# Side-chain swaps in a nanobody designed against ribonuclease VapC

The target was ribonuclease VapC from an Omnitrophica bacterium: MSAIVIDASVAVKWFLPEIHAEAAGRVLKSRRKLLAPDLIWAEIGNTLWKKNLRREITLKESHEILQDFLRFPLHICSSKALLNTAWSLAIQHNISVYDSLYLALAIGSDCCLITADRKFYESLRGKAIGKKVVWVEDAK

The starting nanobody, numbered sequentially like the target, was: QVQLVESGGGLVQPRGSLRLSCAASGFTEGILWTSWYRQAPGKEREMVSTIRKSLTKGNYSDSVKGRFTISRDNAKNTVYLHMNSLKPEDTAVYYCNAILRFSEPWGQGTQVTVSS

Co-folded model of the target and the binder:
């Protein structure tokens, strides 16, 4: 089974009707192993917290989605194990360590990172490493 | 591992109402969202409405907004499509589907006919 790395921008769309949700659904349906660094848990929690704060979802809804996400079978990799590579990528490409953890995992697993974060995706266009990053609508 | 069965279709006059049901069985806890689609003769299948596992508010295509409402009864593992103010243009076979990890099961469809 081939693997892909997904980030919080993709995973959140499995539970919320945001733009690009259908593309994220195609990623979900694929036979590929879904990888992420453990940072993803905090990122999803923060996203749900913000959506409740903005009254886009109720407290009950946010709690239920959080539980659904925690039960979802992602293959989680330790951020500690990724940090040396992530730190080097962050320095080399002037991107955050947080984003670099995802990229480090994709490199270490010899697979692509699928993202729905437009700014992150665009910041890597024209760089060799950007070939590892696939825009969610272009994912097969 | 999930089976979907639509029911509730029929013949109805313009401005009438119908309630369609999409009953799910099997591994229903794996369903992340459920959608209604429709296909009129000679036309492509189009999305009508969708509802997420843990949200109460659904989403709708522009053609049905304000007339159709999607809802869910978790005790019965059933998603409903409440269709009001029906028009001849709503005549179609209505299908439900669901999105899960690794699969997208579809029901067999239920016919809705709106005639003057």
């Amino acid at each position: 089974m081939s693997a892909i790395v997904i980030d919080a921008s993709v995973a959140v769309k499995w539970f919320l009707p945001e733009i690009h949700a259908e593309a994220a659904g195609r990623v979900l349906k694929s036979r590929r192993k879904l990888l992420a660094p453990d940072l993803i848990w905090a990122e999803i929690g923060n996203t749900l917290w913000k959506k409740n704060l903005r009254r886009e979802i109720t407290l009950k809804e946010s709690h239920e989605i959080l539980q659904d996400f925690l039960r979802f079978p992602l293959h989680i990799c330790s951020s500690k194990a990724l940090l040396n590579t992530a730190w080097s990528l962050a320095i080399q490409h002037n991107i955050s360590v947080y984003d670099s953890l995802y990229l480090a995992l994709a490199i270490g697993s010899d697979c692509c990172l699928i993202t729905a974060d437009r700014k992150f995706y665009e910041s890597l266009r024209g760089k060799a490493i950007g070939k590892k990053v696939v825009w969610v609508e272009d994912a097969k | 591992q999930v089976q979907l069965v639509e029911s509730g279709g029929g013949l109805v006059q313009p401005r009438g109402s119908l309630r369609l049901s999409c009953a799910a069985s099997g591994f229903t806890e794996g369903i992340l969202w459920t959608s209604w689609y429709r296909q009129a003769p000679g036309k492509e299948r189009e999305m009508v409405s969708t509802i997420r596992k843990s949200l109460t508010k659904g989403n709708y295509s522009d053609s049905v907004k304000g007339r159709f409402t999607i809802s869910r009864d978790n005790a019965k593992n059933t998603v409903y499509l409440h269709m009001n103010s029906l028009k001849p243009e709503d005549t179609a076979v209505y299908y439900c589907n669901a999105i899960l990890r690794f699969s997208e099961p579809w029901g067999q469809g239920t016919q809705v006919t709106v005639s003057s």

All structures and outcomes described here were computed with a structural model and remain unverified by experiment.

## The target's Asp68 helix and Ser30 loop

Applied to the starting binder, the swaps serine 54 to glycine and arginine 101 to valine were predicted to be severely detrimental to binding. Ser54, in CDR2, had hydrogen-bonded to target Asp68, while Arg101, in CDR3, had bonded to the target backbone at Leu28, Ser30 and Arg32. Neither new side chain can make such bonds, and the mutant could not be placed reliably. The starting design remained the template, the best design so far.

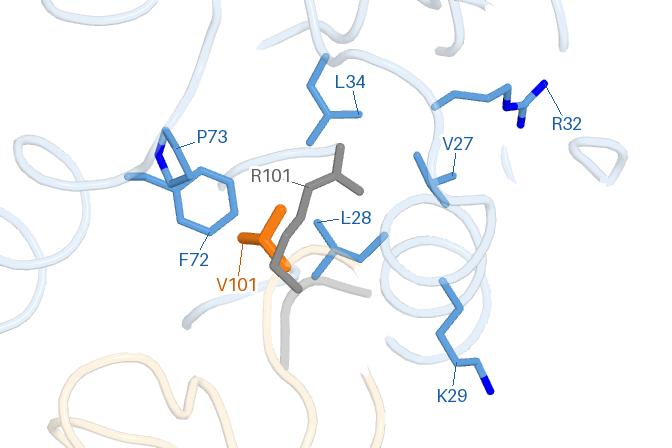
Arginine 101 to valine near target Leu28, Arg32 and Leu34, with the old side chain gray, the new one orange and target residues blue. These views use one predicted model apiece and draw its polar contacts as dashes; the text follows the consensus of the predictions, so the two can differ.

The next mutant, serine 54 to arginine with phenylalanine 102 to glycine, was predicted to bind far more tightly and became the template. Arg54 lay along target Glu64 and Ile65 and formed a salt bridge with Asp68, despite the like charge of target Arg71 nearby. Gly102 gave up phenylalanine's packing on target Ser30 and Arg31 for a backbone hydrogen bond with Leu28, and binder Arg101 reached target Phe72. Either swap could have supplied the gain.

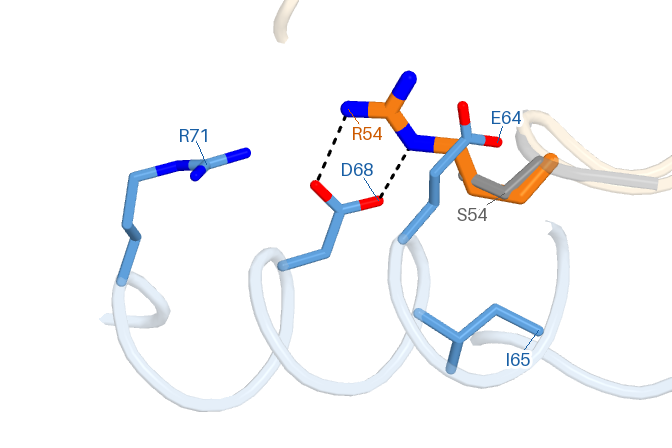
Serine 54 to arginine beside target Glu64, Ile65, Asp68 and Arg71.

Arginine 54 to proline, with serine 103 to leucine, greatly hurt predicted binding, and no dependable pose emerged. Ser103 had only grazed target Lys29, so suspicion fell mainly on proline, which removed the salt bridge and may have distorted the loop.

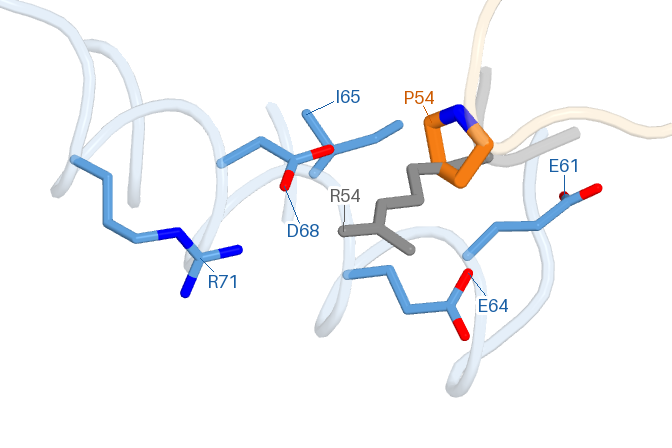
Arginine 54 to proline near target Glu64, Ile65 and Asp68.

## The surface around the target's Trp14 and Phe15

Within CDR2, arginine 52 to tyrosine and threonine 56 to serine had a neutral influence on predicted binding, and the template was kept. Tyr52 exchanged arginine's hydrogen bonds to the target backbone at Lys13 and Trp14 for packing on Trp14, while still covering Phe15, Leu16 and Pro17. The bond from position 56 to target Glu61 used the binder's backbone and survived with serine.

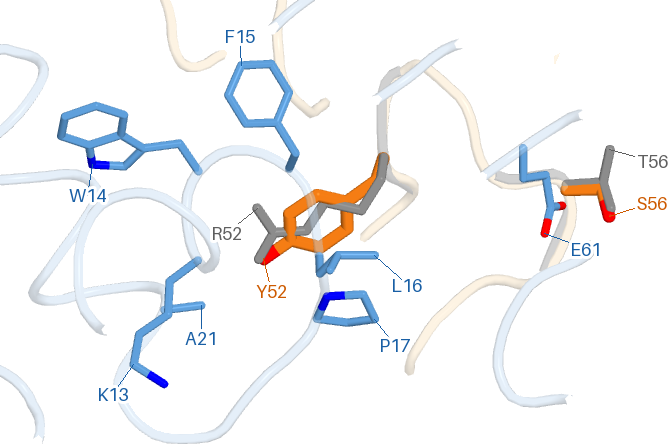
Arginine 52 to tyrosine and threonine 56 to serine, with target Lys13 to Pro17 and Glu61.

When glutamate 29 to serine, tryptophan 33 to arginine and arginine 52 to tyrosine were made together, the binder was predicted to bind better, and all three were carried forward. Trp33 had rested on target Trp14 and Gly25, whereas Arg33 hydrogen-bonded to the backbone of target Ala21. Binder Ile99 also settled against target Gly25 and Leu28. Position 29 made no lasting contact and Tyr52 had appeared in a neutral mutant, so Arg33 was the likeliest contributor, although it was not isolated.

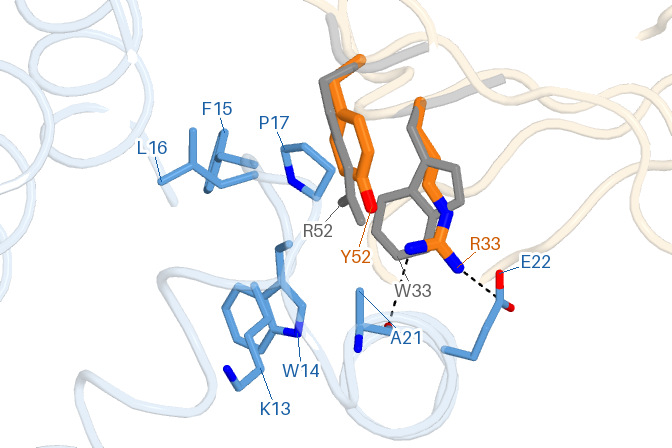
Arginine 52 to tyrosine and tryptophan 33 to arginine, with target Trp14, Phe15, Pro17 and Ala21.

Swapping leucine 32 to phenylalanine and isoleucine 99 to leucine left a stronger predicted binder, which became the template. In CDR1, Phe32 kept leucine's contacts with target Phe15 and Leu28 and extended to Trp14 and Phe72, plausibly filling this aromatic patch more completely. Leu99 stayed on target Gly25 and Leu28 but left Lys29, which gained a backbone hydrogen bond with binder Gly102.

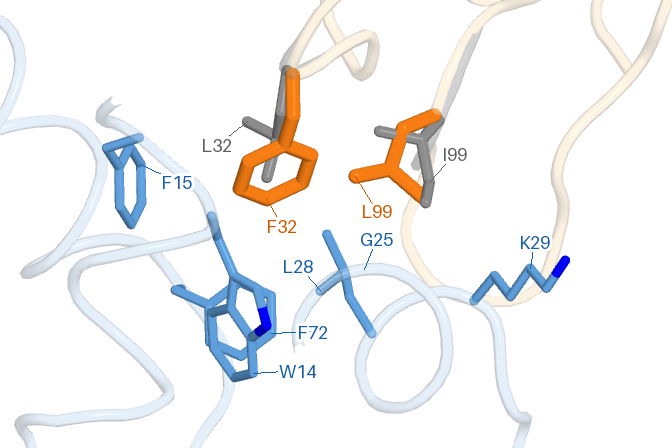
Leucine 32 to phenylalanine and isoleucine 99 to leucine among target Trp14, Phe15, Gly25, Leu28 and Phe72.

Applied to this template, tyrosine 52 to phenylalanine and glutamate 104 to serine were predicted to be neutral and were not retained. Phe52 covered the same target stretch, Trp14 to Pro17, and Ser104 still touched target Lys29 without the salt bridge. Neither the tyrosine hydroxyl nor that charge pair appeared essential.

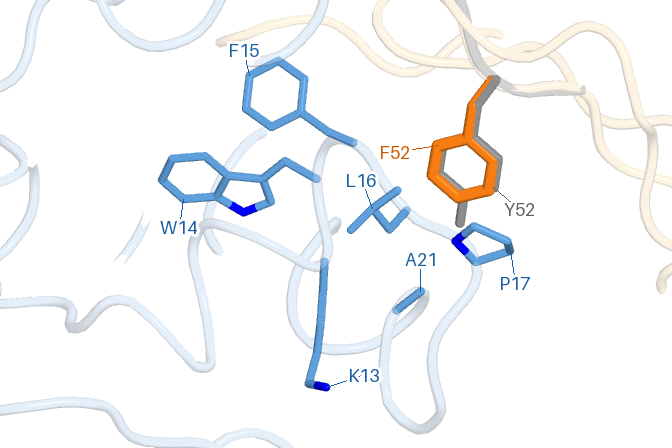
Tyrosine 52 to phenylalanine against target Trp14, Phe15, Leu16 and Pro17.

A mutant combining phenylalanine 32 to arginine, threonine 56 to asparagine and arginine 101 to tyrosine was probably a looser binder than the template, according to the model. Arg32 found a salt bridge with target Asp68 but, of the hydrophobic patch, kept only Phe15. Tyr101 bonded to the target backbone at Arg32 but no longer at Leu28 or Ser30, and Asn56 scarcely reached target Glu61. The new charge pair apparently could not repay these losses.

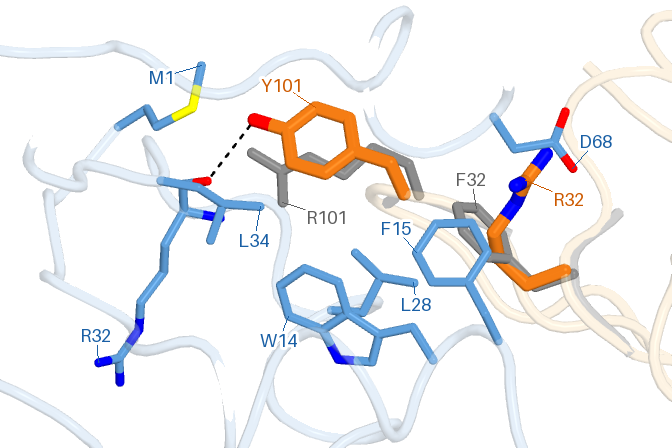
Arginine 101 to tyrosine and phenylalanine 32 to arginine, with target Phe15, Leu28, Arg32 and Asp68.

Phenylalanine 32 to leucine, tyrosine 52 to histidine and arginine 54 to histidine together hurt predicted binding badly. The smaller residues at 32 and 52 both lost target Trp14, and Leu32 also lost Leu28 and Phe72. His54 made a hydrogen bond to target Asp68 in place of the salt bridge. Binder Lys53 paired with Asp68 instead, seemingly without making up the difference.

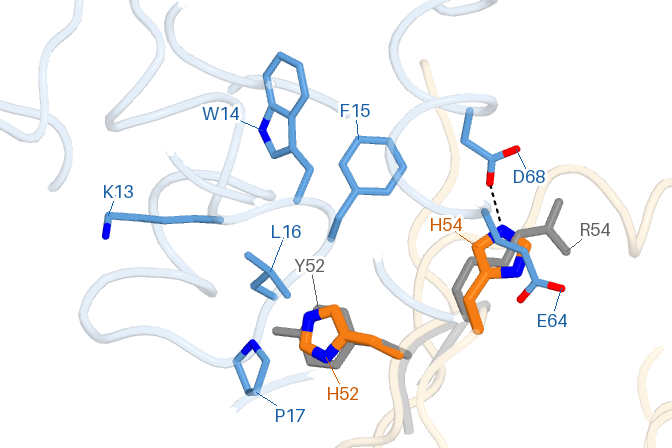
Tyrosine 52 and arginine 54 each to histidine, with target Trp14 to Pro17, Glu64 and Asp68.

Within the binding loops, tyrosine 52 to tryptophan and arginine 101 to lysine disfavored binding in the model. Trp52 kept tyrosine's contacts and added target Ala21, although binder Asn59 lost target Pro17. Lys101 still packed on target Leu28 and Phe72 but made none of arginine's backbone hydrogen bonds, suggesting that positive charge alone could not replace the branched guanidinium group.

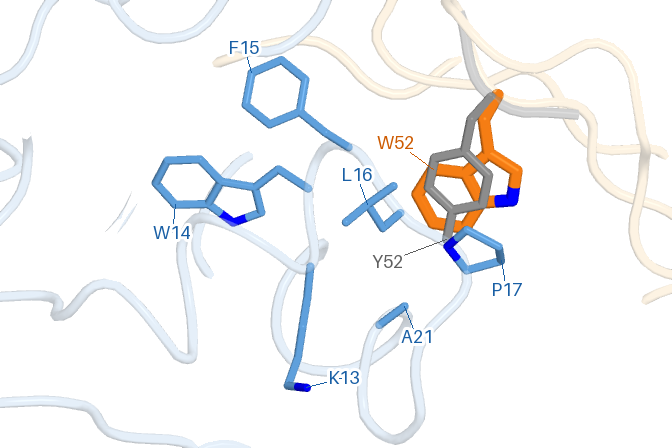
Tyrosine 52 to tryptophan beside target Trp14 to Pro17 and Ala21.

With arginine 33 to phenylalanine, tyrosine 52 to methionine and arginine 101 to serine, the binder was expected to bind far worse. Phe33 touched target Trp14 but gave up the bond to Ala21, while Met52 lost Trp14. Ser101 only brushed target Leu28 and Phe72, presumably too short to reach the backbone that arginine had held.

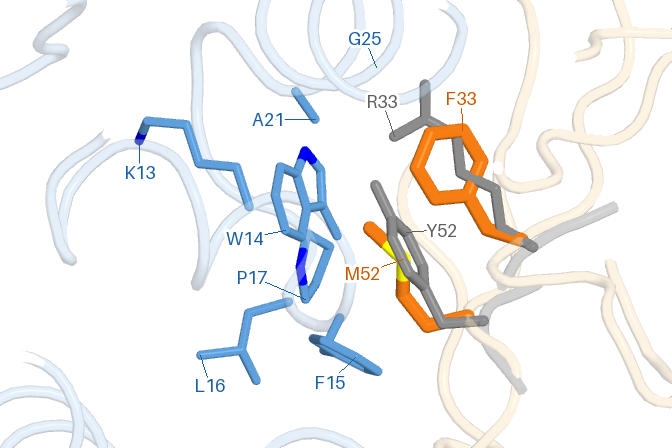
Tyrosine 52 to methionine and arginine 33 to phenylalanine, with target Trp14 to Pro17, Ala21 and Gly25.

## CDR2 and the neighboring loops

Swapping arginine 54 to glutamine and leucine 99 to histidine left a much weaker predicted binder, in a different pose. Gln54 moved from the target's Asp68 helix to Trp14 and Ala21, and His99 moved from target Gly25 and Leu28 to Glu61. Removing a charge pair while making a hydrophobic contact polar may have destabilized the original arrangement.

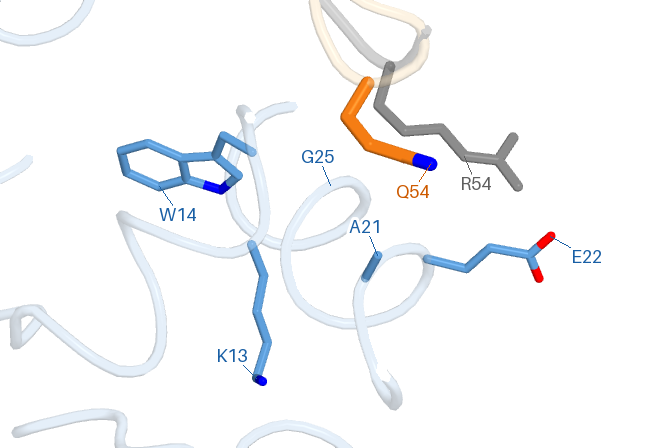
Arginine 54 to glutamine near target Trp14 and Ala21, with the old binder laid onto the new pose.

Applied together, arginine 54 to asparagine, leucine 55 to isoleucine and leucine 100 to phenylalanine were predicted to be detrimental. Asn54 kept contact with target Glu64 and Ile65 but offered Asp68 only a hydrogen bond. Ile55 held target Leu16 and Glu61 but lost Pro17. Position 100 remained marginal, which pointed to the CDR2 swaps.

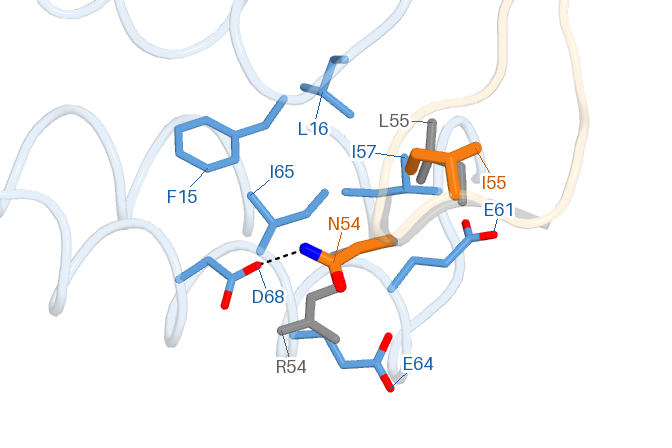
Leucine 55 to isoleucine and arginine 54 to asparagine, with target Leu16, Glu61, Glu64, Ile65 and Asp68.

The mutant carrying tyrosine 52 to histidine and arginine 54 to serine was predicted to be far looser than the template. His52 again missed target Trp14, and Ser54 hydrogen-bonded to target Asp68 without covering Glu64 or Ile65. Binder Lys53 once more bridged to Asp68, suggesting that this pairing was no substitute for the lost contacts.

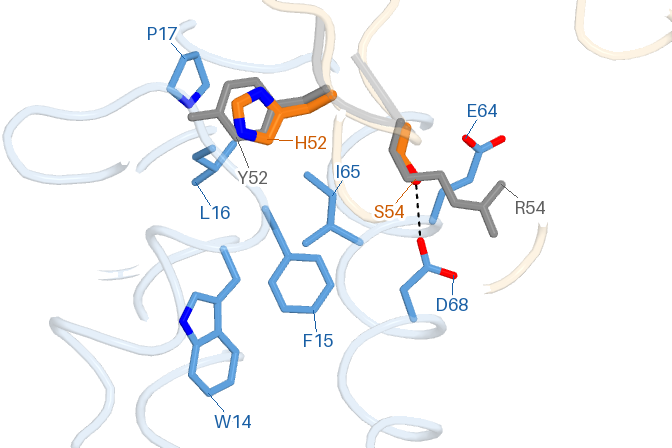
Tyrosine 52 to histidine and arginine 54 to serine, with target Trp14 to Pro17, Ile65 and Asp68.

Tyrosine 52 to isoleucine, with asparagine 59 to phenylalanine, hurt predicted binding. Ile52 retained target Phe15 to Pro17 but lost Trp14, while Phe59 touched only target Pro17, as asparagine had. Hydrophobicity without sufficient reach seemed inadequate at position 52.

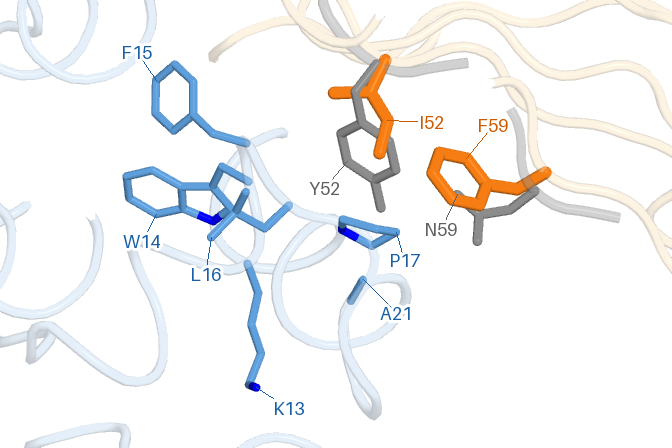
Tyrosine 52 to isoleucine and asparagine 59 to phenylalanine around target Trp14 to Pro17.

Within CDR1, phenylalanine 32 to lysine and arginine 33 to lysine disfavored predicted binding. Lys32 kept target Phe15 and Phe72 but lost Trp14 and Leu28, and probably brought an unwelcome charge to that patch. Lys33 conserved arginine's charge but not its hydrogen bond to target Ala21.

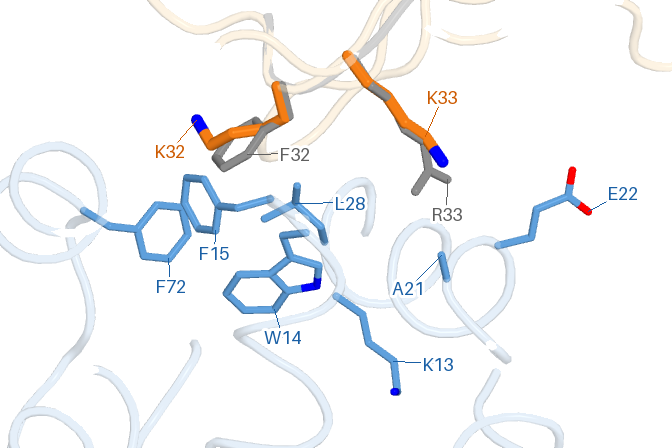
Phenylalanine 32 and arginine 33 each to lysine, with target Trp14, Phe15, Ala21, Leu28 and Phe72.

When arginine 54 to aspartate, leucine 100 to phenylalanine and arginine 101 to lysine were made, the binder was expected to bind much worse. Asp54, plausibly repelled by target Glu64 and Asp68, ended up against target Lys29. Lys101 left its site and only grazed target Pro17, while Phe100 had no stable contact, indicating that the whole binder had shifted.

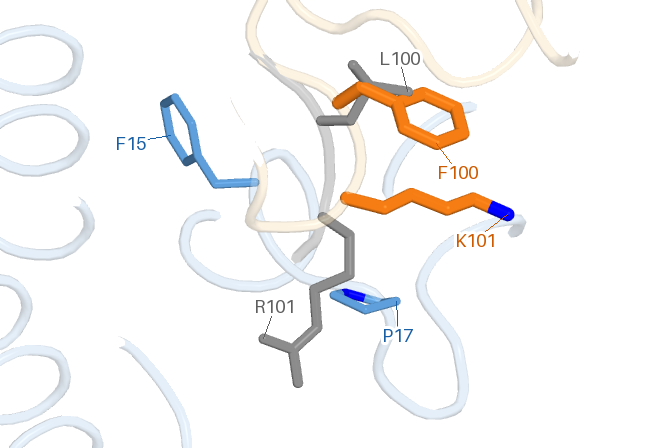
Arginine 101 to lysine and leucine 100 to phenylalanine near target Phe15 and Pro17, with the old binder laid onto the new pose.

Swapping leucine 55 to glycine and leucine 100 to arginine left a weaker predicted binder. Lacking a side chain, Gly55 lost target Leu16 and Pro17 and hardly met Glu61. Arg100 stayed as peripheral as leucine, so the lost packing was the likelier cause.

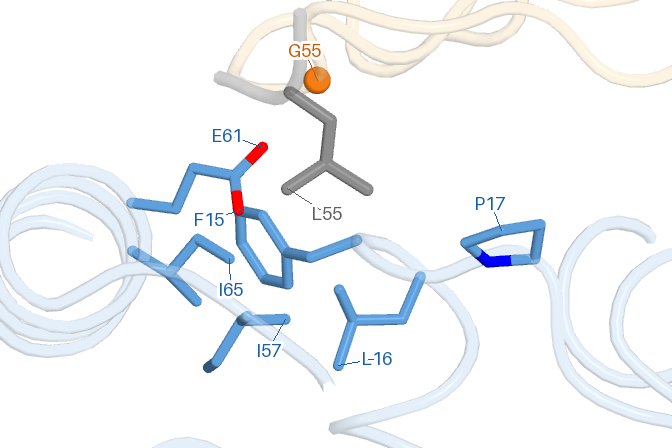
Leucine 55 to glycine near target Leu16, Pro17 and Glu61.

## The interface as a whole

The best design was the template obtained with Phe32 and Leu99, which also carried Ser29, Arg33, Tyr52, Arg54 and Gly102. It had a confidently modelled interface and was predicted to bind far better than the starting nanobody.

Its sequence was: QVQLVESGGGLVQPRGSLRLSCAASGFTSGIFRTSWYRQAPGKEREMVSTIYKRLTKGNYSDSVKGRFTISRDNAKNTVYLHMNSLKPEDTAVYYCNALLRGSEPWGQGTQVTVSS

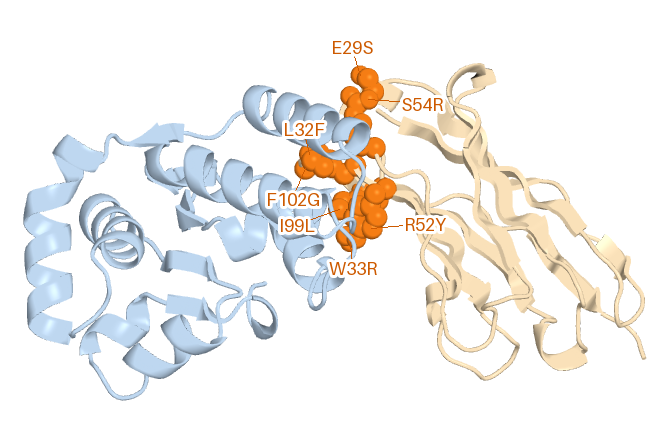
The final complex, with the target pale blue, the binder pale orange and side chains that differ from the start as orange spheres.

Because swaps always came in combination, preferences at single positions were inferences. The predictions favored phenylalanine at binder position 32, spanning target Trp14, Phe15, Leu28 and Phe72, and tyrosine or phenylalanine at 52, covering target Trp14 to Pro17. Leucines at 55 and 99 extended the packing to target Leu16 and Pro17 and to Gly25 and Leu28, respectively. Arginine was favored at 54, lying along the target helix to reach Asp68, and at 33 and 101, bonding to the target backbone. Glycine at 102 accompanied close backbone pairing with target Leu28 and Lys29. Binder positions 29 and 100 made little contact, and 56 and 104 tolerated serine.

The predictions argued against charged residues at binder position 32, side chains at 52 that miss target Trp14, short or acidic residues at 54, glycine at 55, and lysine as a stand-in for arginine at 33 or 101.